The binder covered a surface of hypoxanthine phosphoribosyltransferase where a hydrophobic patch, formed by a helix and the neighboring strands, was bordered by charged side chains and loops. All structures and outcomes described here came from computer modelling, and none was measured in an assay.

The target sequence was: MQNVHADIESVLFSEDVIRAGIARVGAAVTERFRGRDFTVVSILKGSCIFSADLIRQIPIPLELAFVSASSYGDRTTSGDLEINFFPTGEIEGRNILLVDDILDTGQTMSRLREEFLRRGASEIATCVFLDKPSRRSVELDADFRVLEVEDKFVVGYGLDFAGRYRNLPYVGVLKPEIYGARASVVGEG

The starting minibinder, 66 residues long, was: MSYRYDRTLSALQVLADALYAVATSFIEKSANGELSDRRREEYFDIMADLLRMLRQDFRELEELER

Predicted structure:
Amino acid sequence: MQNVHADIESVLFSEDVIRAGIARVGAAVTERFRGRDFTVVSILKGSCIFSADLIRQIPIPLELAFVSASSYGDRTTSGDLEINFFPTGEIEGRNILLVDDILDTGQTMSRLREEFLRRGASEIATCVFLDKPSRRSVELDADFRVLEVEDKFVVGYGLDFAGRYRNLPYVGVLKPEIYGARASVVGEG
Amino acid sequence: MSYRYDRTLSALQVLADALYAVATSFIEKSANGELSDRRREEYFDIMADLLRMLRQDFRELEELER
């Protein structure tokens, strides 16, 4: 508990690699939206840390807003996503950058993108910190991604397991004995 | 000043903004009778997690100032 680094099998992406990647993506986003108003929409709750670092790398005006979405198993798989907007006003006519910490199945990101378009957004771009395409279950590629990750159990830089490890300044692979011992508690959805 | 200090300060700002947005939404929907018991629990879970993250990052900021 006192030394969370002891639970890490290996460092997958160092703080320096992450910093450089976020700067690269921030510059790309800046060029995409230069001269236009846009809103960064952070998908609660895991993307807040990434969003904070990302927006500091975007030296043009932007608004920051938040959205939450949840799946409901009793309604089935399609059409059951509940979306809560934690508002910045109307969506219509806005240029939107949807930001998430990890893109794996793509279900949430795909549904949010469709919903924002239905509400009249002029443009939707997607940005993720980690892309895990091996887990994809819908047709979706992120417009911006900082790093691509293999199918590994990763924590750090906002990614948690059972509420722990978010504060690691790097992305690490969690030792199997840590998540194996807590098989009934899954931090990733 | 330091990269980690600036990151932590920015995270605190974003987390505070997120918590305010969630709490405001909760208050409005609760006043309008628009929350099921399940939705109410989801709001509480989100707010609790955001508060935990805030406390964690605040402690990180204090450590970096030492």

In the binder's first helix, V14 lay against target C48, A52, L64 and F66, with binder L15 also on C48. Binder R4 and R7 formed salt bridges to target E15. From the second helix, R39 paired with target E82 and D49 with target K45. Each mutant combined several swaps in the binder and was compared with the parent, the best design up to that point.

A21M + E42A + E60D left predicted binding essentially unchanged. Methionine extended position 21 from target F86 to F66 and P87, A42 removed a negative charge near target E82, and D60 hydrogen-bonded to target N167. These apparent gains brought no net benefit, and the starting design remained the parent.

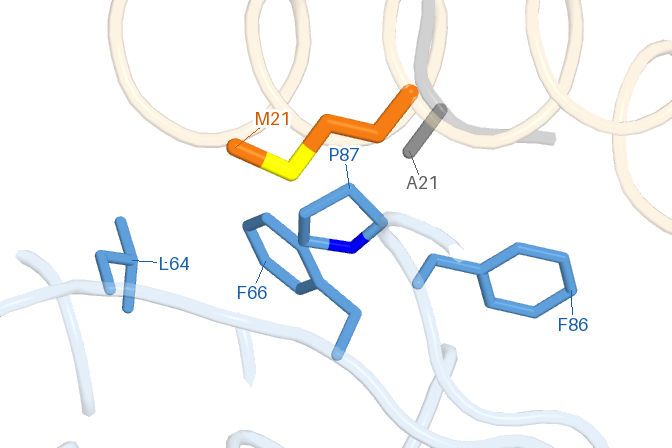
A21M is shown with target L64, F66, F86 and P87, with the old side chain gray, the new one orange and target residues blue. These views use one predicted model apiece and draw its polar contacts as dashes; a bond that most other predictions lack is treated as absent in the text.

S10A + S25D + D49E improved predicted binding. In the first helix, A10 gave up serine's hydrogen bond to target R56 but still rested against it, while D25 and V22 met target F85 instead of F86. In the second, E49 stayed against target K45 but moved its salt bridge to R166, plausibly through glutamate's longer reach. Binder R39 also gained a hydrogen bond to the backbone of target N84. No single swap could be credited, and all three passed into the new parent.

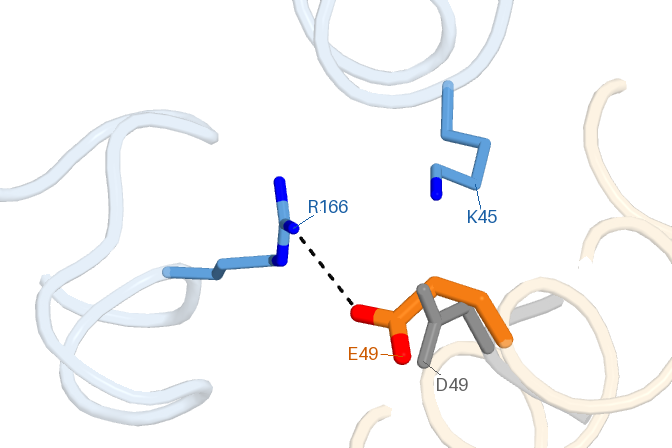
D49E is shown with target K45 and R166.

With L15I + D25S + R52Y, the modelled interaction got weaker. The β-branched I15 only grazed target C48, where leucine had packed, and S25 returned from target F85 to F86. Y52 gained a hydrogen bond to the backbone of target G163, but binder R38 lost a salt bridge to E82 and R39 its backbone bond to N84. Poorer fit in the hydrophobic patch may have contributed.

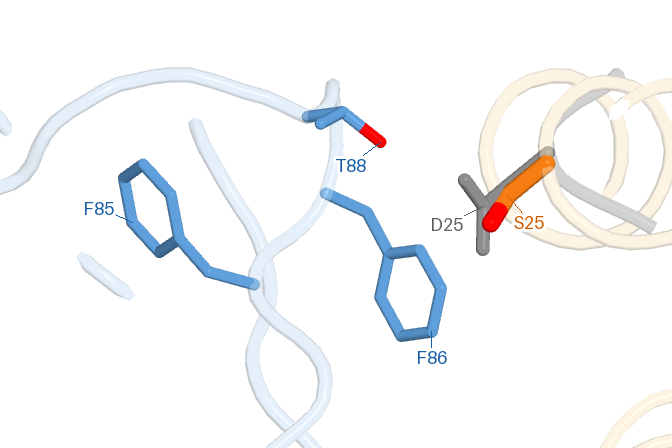
D25S is shown with target F85, F86 and T88.

L15F + L50V + M53F was computed to be strongly unfavorable. F15 reached target I49 as well as C48, and F53 exchanged target K45 for C48 while keeping R166. V50 lost leucine's light touch on target L44 and C48. Rigid rings converging on C48, beside a shortened side chain, may have distorted the fit.

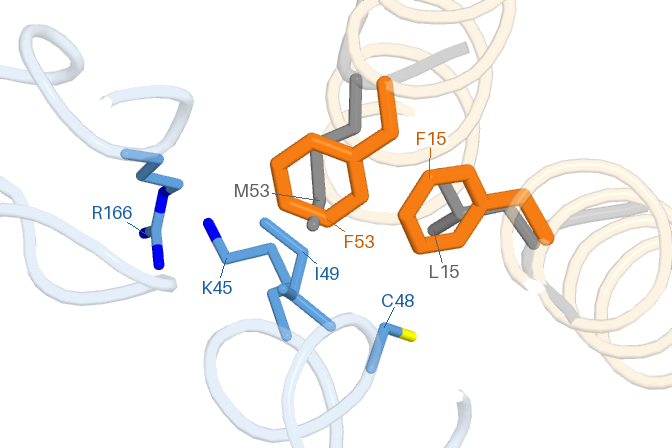
M53F and L15F are shown with target K45, C48, I49 and R166.

D25S + D57N + R66Q made no appreciable difference to predicted binding, so the parent was kept. S25 and binder V22 shifted back to target F86, N57 brushed target I49, and Q66 stayed clear of the interface. Either phenylalanine apparently served as a docking surface, which made D25S a less likely cause of the earlier decline.

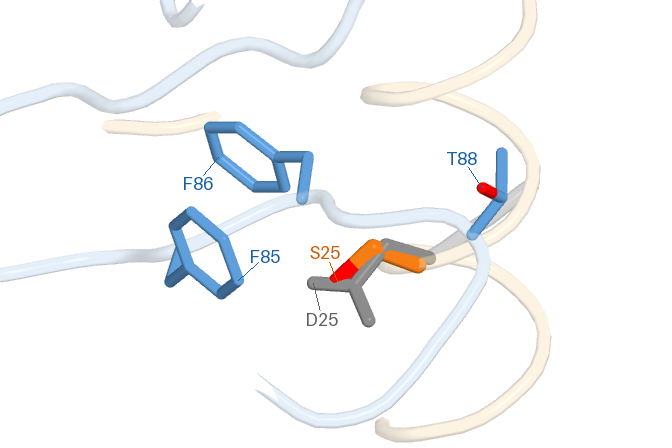
D25S is shown beside target F85, F86 and T88.

A11M + E42R + E49R sharply reduced predicted binding. The model could no longer place the binder reliably, leaving only the old contacts to interpret. A11 had sat near target I49 and A52, perhaps with too little room for methionine. Arginine at 42 might have complemented target E82, but at 49 it would have faced the like charges of K45 and R166.

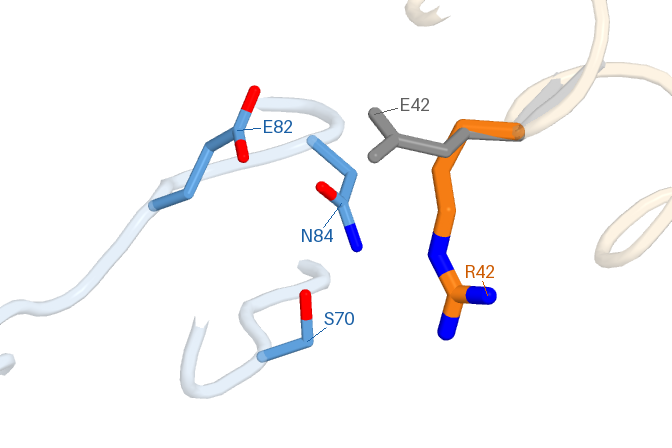
E42R is shown with target S70, E82 and N84, with the mutant laid onto the parent's pose.

For Y3L + R7Q + Q56H, predicted binding was reduced. Near the start of the first helix, L3 kept target R19 but lost E15, and Q7 traded a salt bridge to E15 for glancing contact with E15 and D53. H56 lay against target N167 as glutamine had, so the visible losses lay mainly in the first helix.

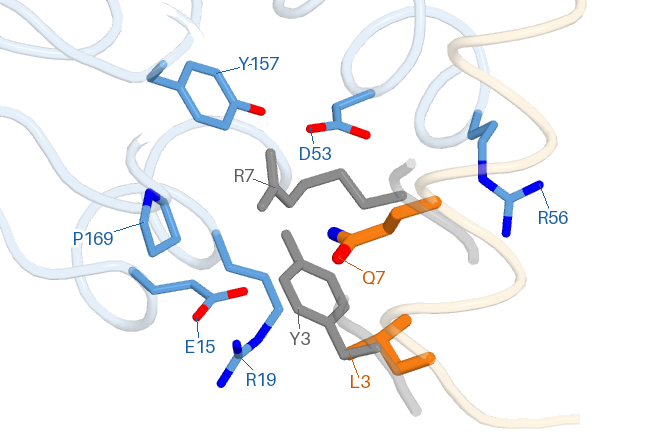
R7Q and Y3L are shown with target E15, R19, D53, R56, Y157 and P169.

Y3F + L15M + R52Y made the modelled interaction much weaker. Yet F3 still met target E15 and R19, M15 still met C48, and Y52 found no lasting partner. Binder V22 and D25 moved to target F86, a shift tolerated before. The contacts did not explain so large a loss.

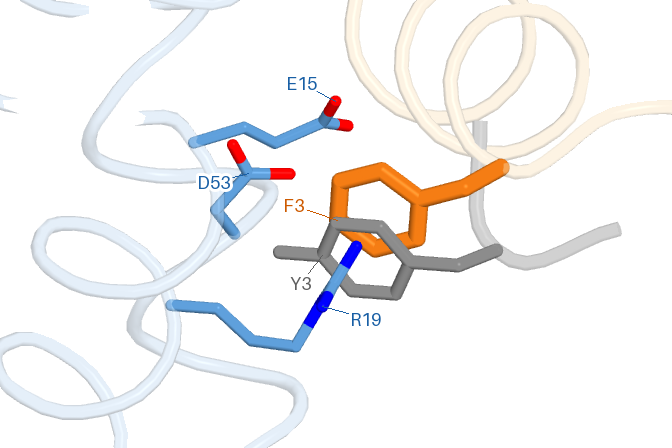
Y3F is shown with target E15, R19 and D53.

A21Q + E42M + L50W was computed to be highly unfavorable, with no dependable bound arrangement. A21 had rested on target F85, E42 on N84, and L50 had skimmed L44 and C48. Since position 21 had earlier accepted methionine, tryptophan crowding the space at 50 was a plausible cause, though it was not isolated.

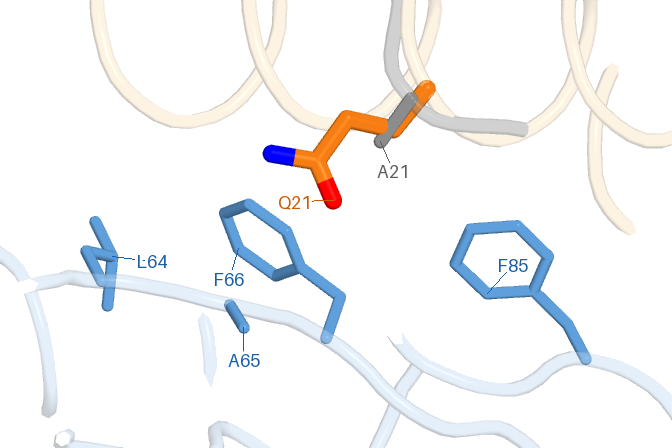
A21Q is shown with target L64, A65, F66 and F85.

R4Y + R7Y + E60S greatly reduced predicted binding. Both arginines had formed salt bridges to target E15; now Y4 scarcely reached it and Y7 leaned on D53. Position 60 stayed off the target. Leaving this acidic area without either positive partner was probably costly.

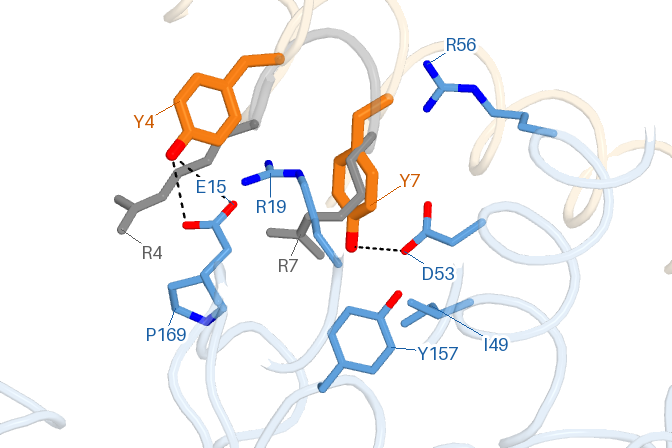
R7Y and R4Y are shown with target E15, R19, I49, D53, R56, Y157 and P169.

The modelled interaction also became far weaker with Y3E + R7M + L50D. E3 gained a salt bridge to target R19, while M7 abandoned E15 for Y157. D50 lost touch with the target and put a charge where leucine had bordered hydrophobic residues. Every replacement of L50 had accompanied a large loss, suggesting a packing role beyond its modest target contacts.

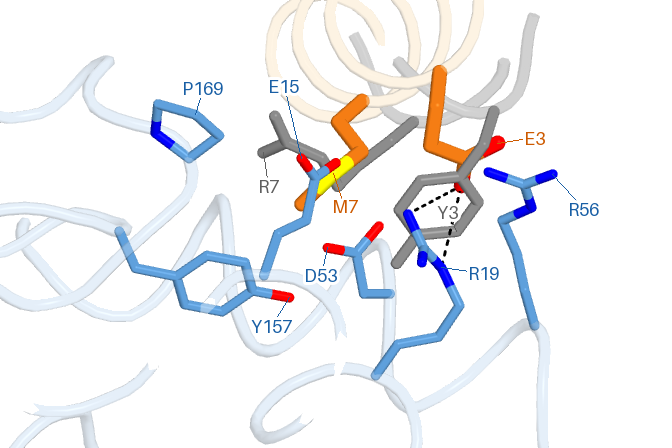
R7M and Y3E are shown with target E15, R19, D53, R56, Y157 and P169.

R7S + E28R + E42H made the modelled interaction stronger. S7 gave up the salt bridge to target E15 but hydrogen-bonded to D53, and binder A10 gained contact with target A52, perhaps because a small side chain let the helix settle closer. H42 kept target N84 without placing a negative charge near E82, although removing that charge had not sufficed in the E42A mutant. R28 made no persistent contact. This mutant became the parent, showing that the model could do without the R7 salt bridge.

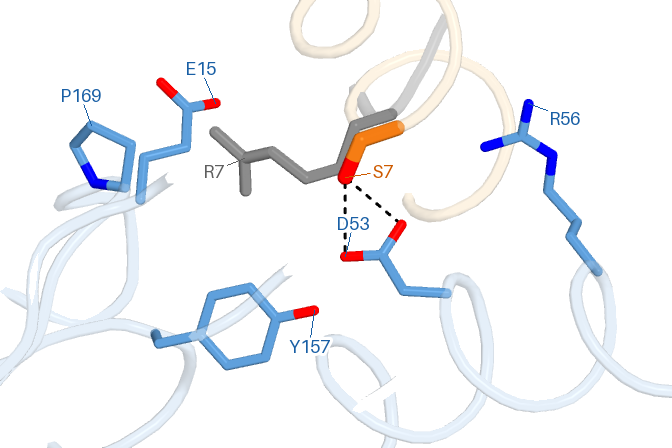
R7S is shown with target E15, D53, R56, Y157 and P169.

With Y3Q + D25I + E49Q, predicted binding fell steeply. Q3 hydrogen-bonded to target R19, and I25 moved from target F85 to F86. Q49 hydrogen-bonded to target K45 and escaped the like charge of D160, but lost the salt bridge to R166. Together with the E49R mutant, this suggested a preference for an acid here, although the loss of Y3 could also have mattered.

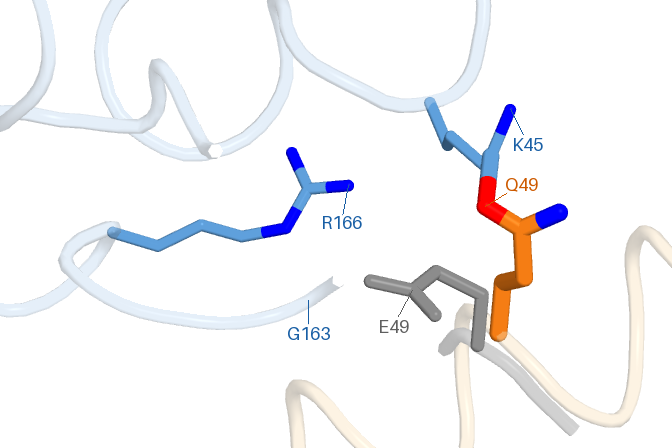
E49Q is shown with target K45, G163 and R166.

S2G + L9V + E60T was computed to be about neutral and was not carried forward. Positions 2 and 9 had no stable target contact before or after, and T60 merely brushed target N167, consistent with these positions being peripheral.

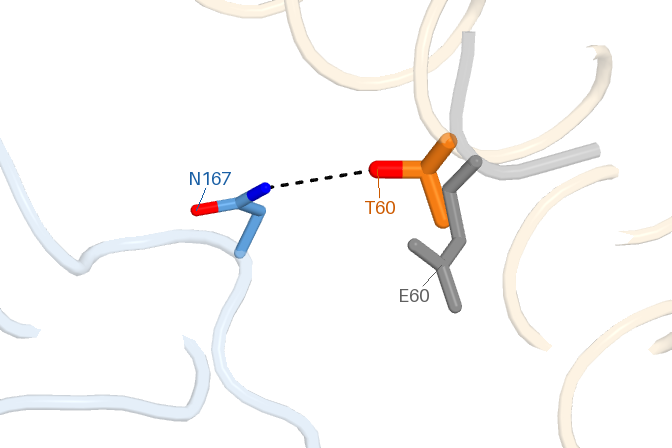
E60T is shown with target N167.

R4N + A10G + R52Q weakened the modelled interaction. N4 replaced the salt bridge to target E15 with a hydrogen bond and lost P169. G10, lacking alanine's methyl group, largely withdrew from target A52 and R56; glycine also tends to destabilize helices. Q52 made only faint contact with target G163.

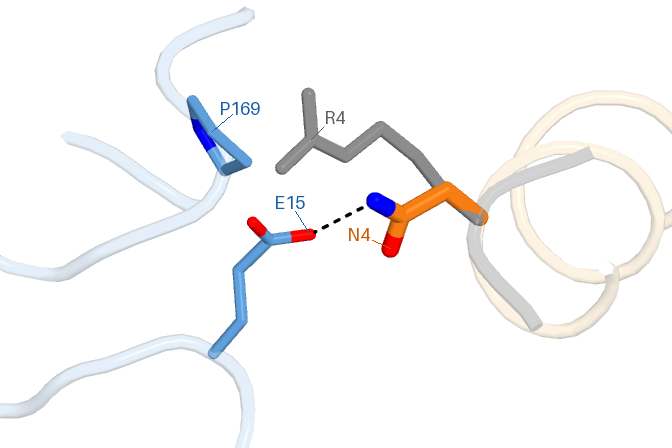
R4N is shown with target E15 and P169.

The best design overall therefore carried R7S + S10A + S25D + E28R + E42H + D49E. Its predicted binding was much improved over the start, and its interface was modelled with confidence.

Its sequence was: MSYRYDSTLAALQVLADALYAVATDFIRKSANGELSDRRREHYFDIMAELLRMLRQDFRELEELER

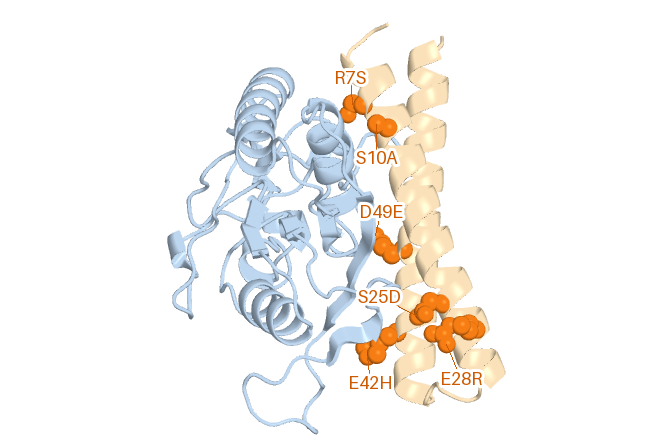
The whole final complex is shown with the target pale blue, the binder pale orange and side chains that differ from the start as orange spheres.

The predictions favored a compact hydrophobic center: binder A10 on target A52 and R56, V14 on C48, A52, L64 and F66, L15 on C48, and A18 on F66, with binder positions 21, 22 and 25 against target F85 or F86. Around it, they favored tyrosine at 3 against target R19, arginine at 4 for E15, and serine at 7 for D53. The second helix did best with R38 and R39 facing target E82, H42 on N84, glutamate at 49 for R166, and flexible M53 against K45, I49 and R166. Because swaps came in groups, these preferences remained inferences. The changes to avoid, by the same predictions, were replacing Y3, R4, L15, L50 or even the seemingly idle R52, removing the negative charge at 49, and adding bulk close to the central patch.